# Fitting a minibinder to a helix of mixed chemistry

How do you grip a surface that is oily and polar at once? This site, on trafficking protein particle complex subunit 2-like protein from Parachela, centres on a helix that displays tyrosines and aliphatic side chains alongside aspartates. A binder has to cover the nonpolar surface while leaving the polar groups with partners or access to water.

The target sequence: MALCIGVMGSDNQPLLIKISPSIQNPIDYHYMLYSALDIVEEKSQISQKTAGLNISGAEHRDLYLGLLYPSSDEVKIYAYCTNTKVKMILIVDATNTALKETDIRNTVKRLHLAYSNMIMNPFYEVGSPIGAKSFHNFVESIIAQ

The starting design, a 63-residue minibinder: SPFRMSMKIMKRFFRYLLEKPVEKSGNSEEAKKKAEKILEIVEKMNKEDLEKLLEIFIELLKN

All structures and binding outcomes here come from computation, not experiment.

In the starting model, the binder's opening loop (F3, M5, S6) lies across target Y31, S35 and D38. Its first helix (I9, R12, F13, Y16) gathers around target Y34, and its third helix (L54, I58, L61, K62) meets target I27, D28 and Y31. Each step alters the baseline, meaning the best design so far, and is compared with it. Changed positions always belong to the binder.

## Step 1: R to E at position 12

In the binder's first helix, R12 donates a hydrogen bond to the backbone of target D11 and rests against target Y34. Glutamate reverses its charge.

The variant ranks better and becomes the baseline. E12 touches target N12 and hydrogen-bonds to it, while binder I9 loses contact with that asparagine. The gain could come from the new bond or simply from removing a long, positive side chain.

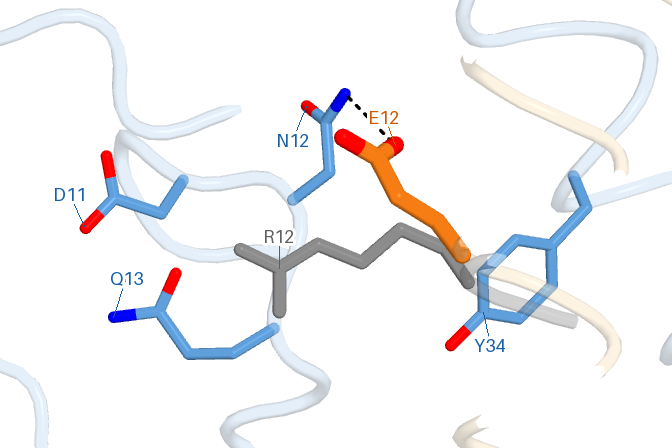
R to E at position 12, with the old side chain in gray, the new one in orange, and target D11, N12, Q13 and Y34 in blue. These views use one predicted model apiece and draw its polar contacts as dashes; the text counts only contacts that most of the models share.

## Step 2: R to H at position 4

Binder R4, in the opening loop, only grazes target S35 and D38. Histidine is shorter and mostly uncharged.

The ranking hardly moves, so the baseline stays. H4 brushes the same residues just as lightly, suggesting that neither side chain contributes much.

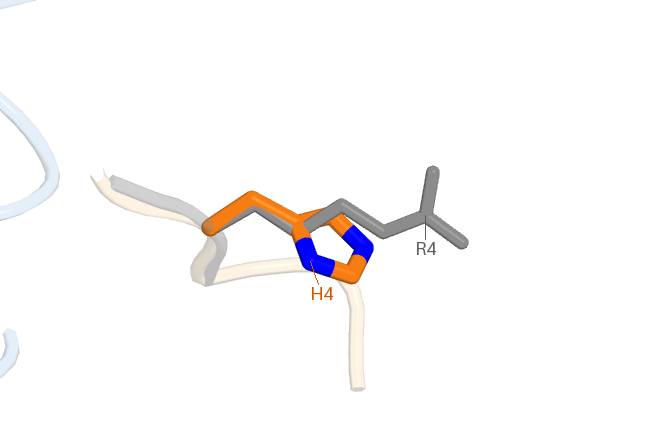
R to H at position 4, with no target residue near enough to be drawn.

## Step 3: S to F at position 6

The binder's loop residue S6 hydrogen-bonds to target D38 through both its backbone and its hydroxyl. Phenylalanine replaces that hydroxyl with a large ring.

This change is expected to hurt badly and is dropped. The variant has no reliable modelled placement on the target. A likely cause is that the ring removes a partner for the aspartate and crowds its charge with nonpolar bulk.

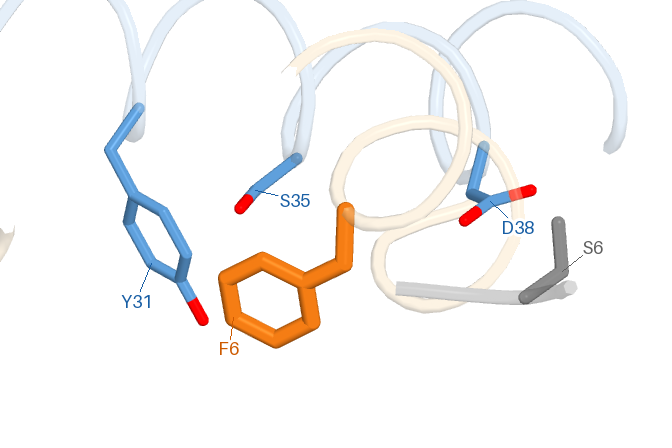
S to F at position 6, overlaid on the baseline's pose beside target Y31, S35 and D38.

## Step 4: K to T at position 62

Near the end of the binder's third helix, K62 leans on target I27 and forms a salt bridge with target D28. Threonine is short and neutral.

The two designs rank about level, and lysine stays. T62 still meets target I27 but gives up the salt bridge, while binder L17 gains contact with that same isoleucine. The effects may cancel, or the bridge may be worth little, as is common for charge pairs exposed to water.

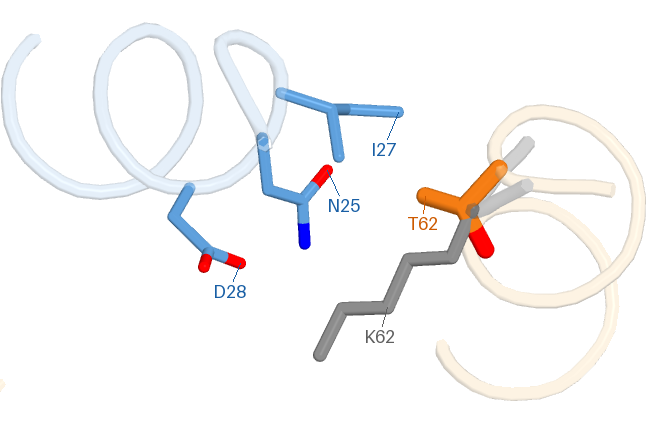
K to T at position 62, near target N25, I27 and D28.

## Step 5: R to P at position 4 and M to K at position 7

Binder R4 skims target S35 and D38 from the loop, while M7, in the first helix, has no lasting contact with the target.

Together the changes are expected to help, and both enter the baseline. A backbone hydrogen bond now links P4 to target S35, and binder E12 picks up contact with target Y34. K7 finds no steady partner. Proline may hold the loop in a useful shape, and lysine may suit a solvent-facing position, but their contributions cannot be separated.

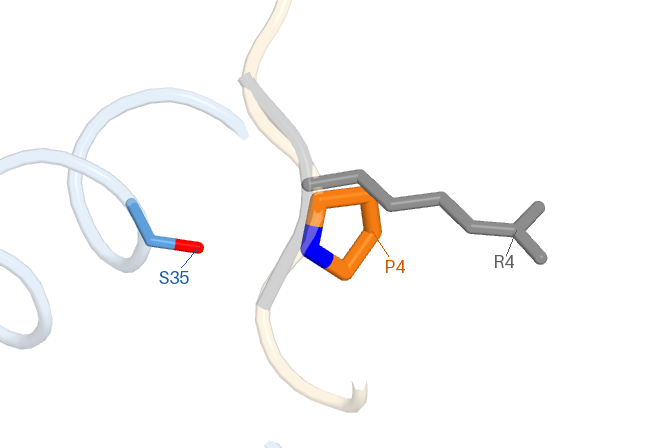
R to P at position 4, beside target S35.

## Step 6: P to V at position 21

P21 belongs to the binder's first helix and makes no persistent contact with the target. Valine supplies the backbone NH that proline lacks.

The result ranks better, so V21 is carried forward. It also stays off the target, though binder L17 now reaches target I27. That contact appeared in step 4 without a net gain, so it is an incomplete explanation. Removing proline may let the helix form more regularly.

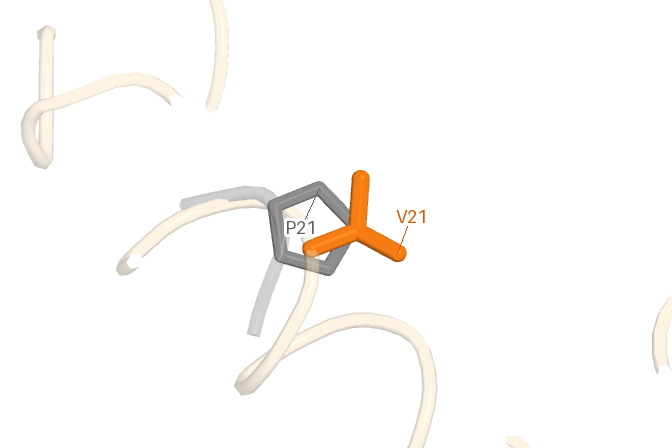
P to V at position 21, with no target residue within drawing distance.

## Step 7: F to L at position 13

From the binder's first helix, F13 nestles among target H30, Y31 and Y34. Leucine is also hydrophobic, but smaller and without a ring.

Little difference is expected, and the baseline keeps phenylalanine. L13 touches the same residues, although binder Y16 loses its hydrogen bond to target H30. Nonpolar packing appears to matter more here than aromaticity.

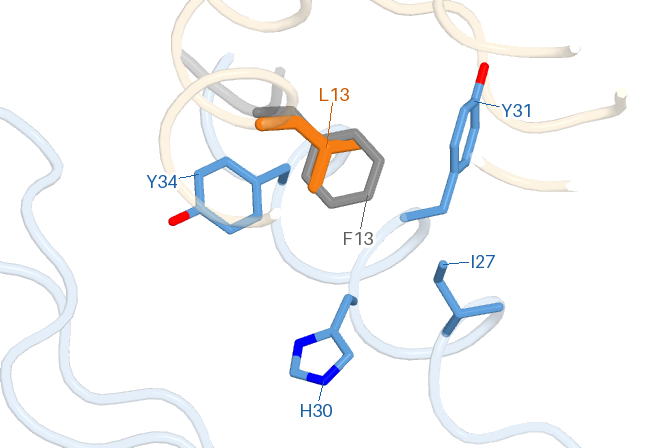
F to L at position 13, among target I27, H30, Y31 and Y34.

## Step 8: I to Y at position 58 and L to M at position 61

Both positions lie in the binder's third helix. I58 sits against target I27 and Y31, and L61 also touches target I27.

The pair ranks worse and is set aside. Y58 keeps the old partners and adds packing and a hydrogen bond with target D28, while M61 stays on target I27. Binder S1 gains a hydrogen bond to target Y31, and binder K62 loses its salt bridge. Since step 4 tolerated losing that bridge, tyrosine's bulk or methionine's flexibility may be the cost, though neither is tested alone.

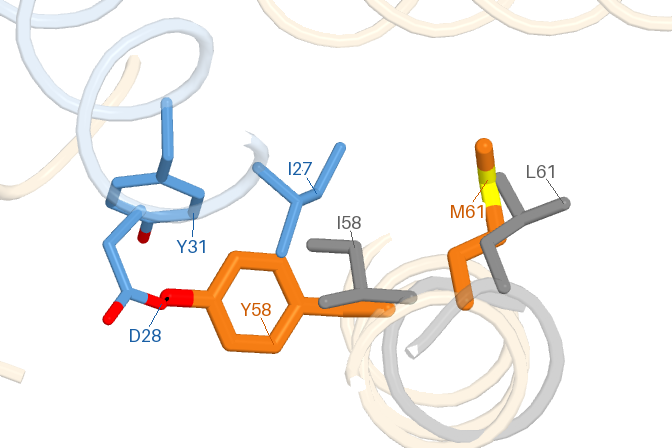
I to Y at position 58 and L to M at position 61, facing target I27, D28 and Y31.

## Step 9: F to P at position 3

In the binder's loop, F3 fits against target Y31, M32, Y69 and I77, and its backbone hydrogen-bonds to target Y31. Proline alters both side chain and backbone.

The change is expected to hurt, so F3 remains. P3 touches only target I39 and Y69, and the hydrogen bond is gone. Proline probably cannot fill the space the aromatic ring occupied, and the missing bond may add to the loss.

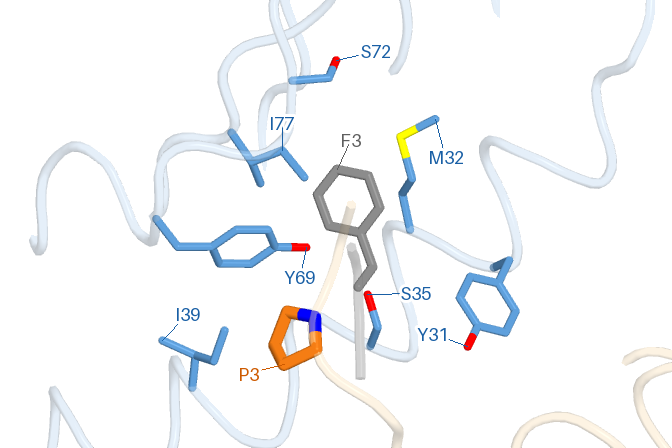
F to P at position 3, with target residues including Y31, M32, I39, Y69 and I77.

## Step 10: F to G at position 13 and L to I at position 17

These residues sit a turn apart on the binder's first helix, F13 against target H30, Y31 and Y34, and L17 against target I27.

This variant ranks far worse and is discarded. Its position on the target is too uncertain to read contacts from. Glycine is the natural suspect, because it leaves a cavity and tends to destabilize helices, but isoleucine may contribute too.

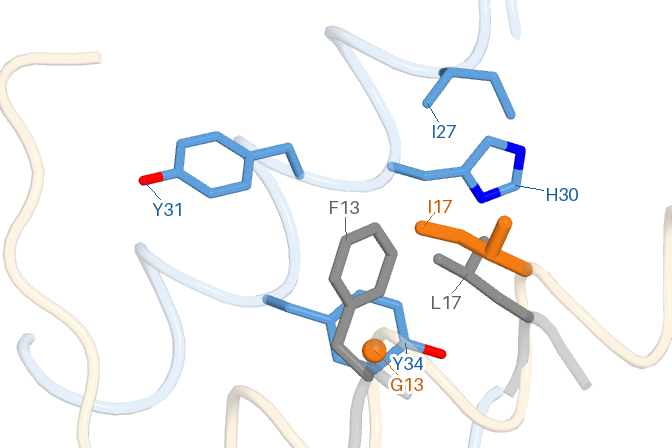
F to G at position 13 and L to I at position 17, near target I27, H30, Y31 and Y34.

## Step 11: F to W at position 13

Tryptophan puts a larger ring system where binder F13 meets target H30, Y31 and Y34.

It is expected to hurt a great deal, and the baseline is unchanged. W13 keeps those partners, but its binder neighbours lose theirs: E12 leaves target Y34, L17 leaves target I27, and Y16 no longer hydrogen-bonds to target H30. Given that leucine is tolerated, tryptophan may be too big, wedging the helix away from the surface.

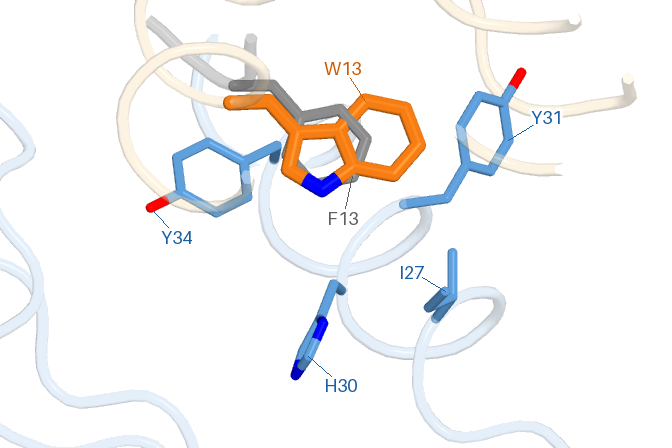
F to W at position 13, surrounded by target I27, H30, Y31 and Y34.

## Step 12: E to M at position 12

Binder E12 touches target N12 and Y34 and hydrogen-bonds to the asparagine. Methionine has similar reach but no charge.

The design ranks about the same, and glutamate stays. M12 preserves the packing without the hydrogen bond. This suggests that the gain in step 1 owes more to losing arginine, or to fitting against target N12, than to that bond or a negative charge.

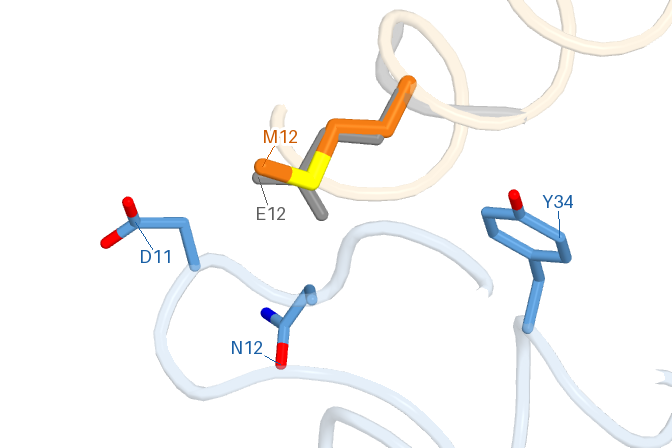
E to M at position 12, next to target D11, N12 and Y34.

## Step 13: K to R at position 8

K8, in the binder's first helix, makes only glancing contact with target N12. Arginine spreads the same charge over a broader group.

The change is expected neither to help nor to hurt, and is not kept. R8 does form salt bridges with target D38 and E41. Perhaps the cost of shedding water and immobilizing a flexible side chain offsets the attraction.

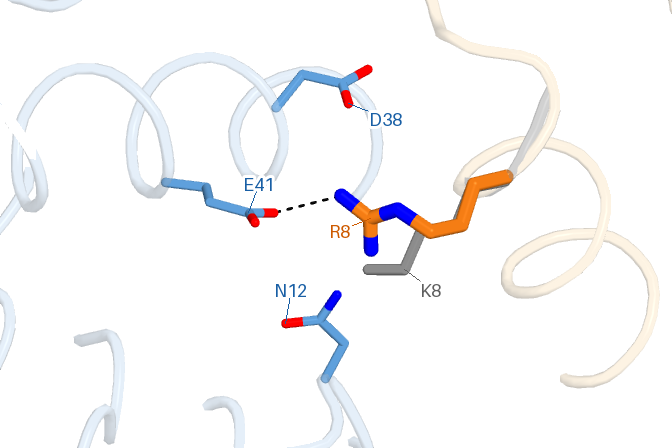
K to R at position 8, with target N12, D38 and E41.

## Step 14: F to I at position 3 and E to M at position 12

Binder F3 contacts target Y31, M32, Y69 and I77 from the loop, while E12 meets target N12 and Y34 from the first helix.

The combination ranks worse, and neither change is adopted. I3 retains the backbone hydrogen bond to target Y31, but rests only against target S35 and Y69. M12 touches just target N12. Because methionine alone made little difference, isoleucine is the likelier cause, which suggests that the backbone bond cannot make up for the missing ring.

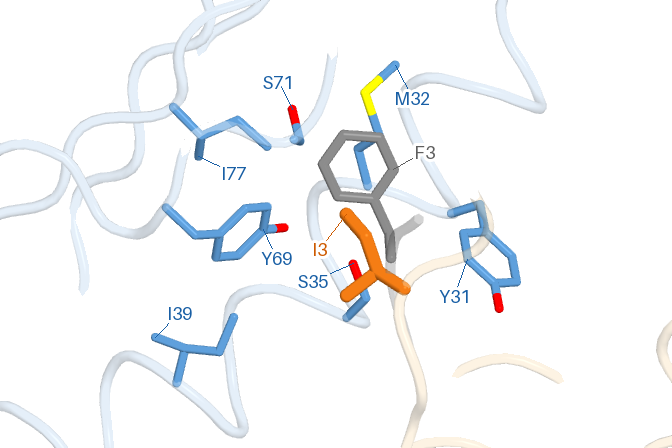
F to I at position 3, with target residues including Y31, M32, S35, Y69 and I77.

## Step 15: F to N at position 3 and F to E at position 13

These binder phenylalanines both touch target Y31. F3 also reaches target M32, Y69 and I77, and F13 reaches target H30 and Y34. Both replacements are polar.

The variant ranks far below the baseline and is dropped, with no trustworthy bound arrangement emerging. Burying an amide and a carboxylate in place of hydrophobic rings is probably costly, though each one's share is unknown.

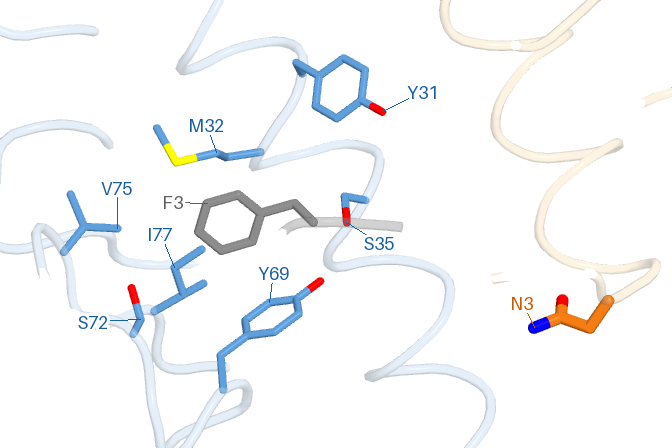
F to N at position 3, superimposed on the baseline's pose near target Y31, M32, Y69 and I77.

## Step 16: M to F at position 5

The binder's loop residue M5 lies among target Y31, Y34 and S35. Phenylalanine swaps its flexible chain for a rigid ring.

This is expected to hurt severely, so methionine stays. F5 touches the same residues, but binder F3 loses target M32, Y69 and I77. The new ring seems to shift the loop and dislodge its neighbour.

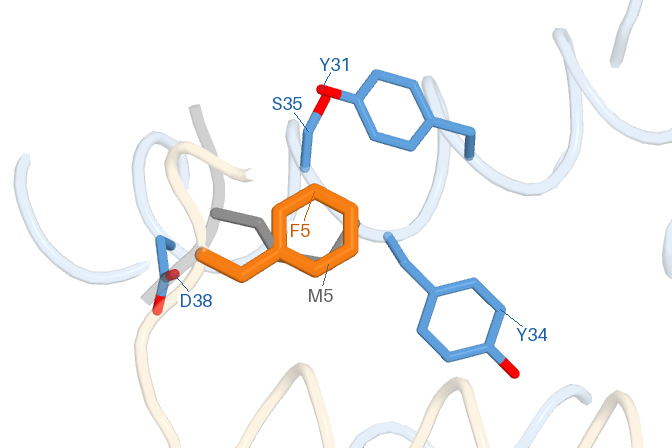
M to F at position 5, beside target Y31, Y34, S35 and D38.

## Step 17: I to E at position 9 and E to D at position 12

On the binder's first helix, I9 presses against target Y34, L37 and D38. E12 touches target Y34 and hydrogen-bonds to target N12.

With both changes the design ranks far worse, and the baseline stands. The model cannot place this variant with any certainty. E9 plausibly sacrifices hydrophobic packing and repels target D38, while the shorter D12 may also play a part.

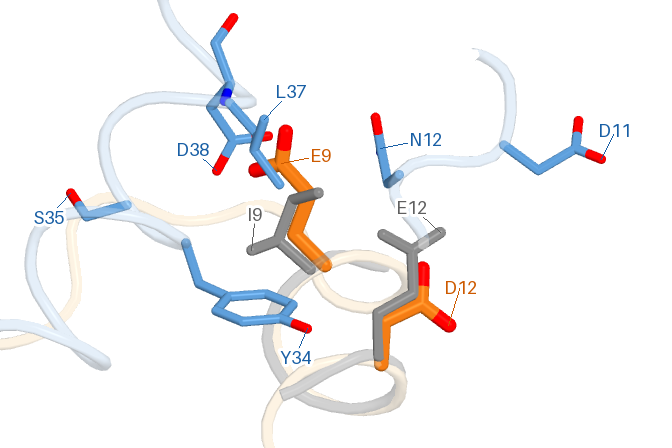
I to E at position 9 and E to D at position 12, overlaid on the baseline's pose near target N12, Y34, L37 and D38.

## The resulting design

The best design is the one from step 6: SPFPMSKKIMKEFFRYLLEKVVEKSGNSEEAKKKAEKILEIVEKMNKEDLEKLLEIFIELLKN

It ranks far better than the start, and its interface is predicted with confidence. It carries R to P at position 4, M to K at position 7, R to E at position 12 and P to V at position 21.

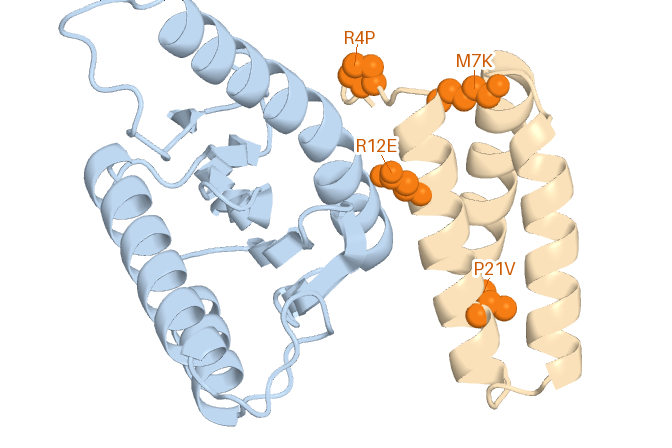
The final complex, with the target in pale blue, the binder in pale orange, and side chains that differ from the start as orange spheres.

## What this target wants from a binder

The predictions favor closely fitted hydrophobic side chains around target Y31 and Y34. In the binder's loop, that means phenylalanine at position 3 and flexible methionine at 5, with a small hydrogen-bonding serine at 6 to meet target D38. In the first helix, position 13 suits phenylalanine or leucine, and position 12 suits glutamate or methionine over arginine. Isoleucine at 9 and the aliphatic residues at 17, 58 and 61 look worth keeping, though they were changed only in pairs. Binder Y16 spans target P14, I17, H30 and Y34 but was never varied.

Backbone shape also seems to count: the predictions prefer valine to proline at 21, and favor proline at 4 together with lysine at 7.

They disfavor bigger rings at 5, 6 and 13, loss of the ring at 3, and combinations that put glycine or polar groups into the hydrophobic contacts. Adding salt bridges at position 8 or removing one at 62 makes little predicted difference, so the fit around the target's tyrosines deserves attention first.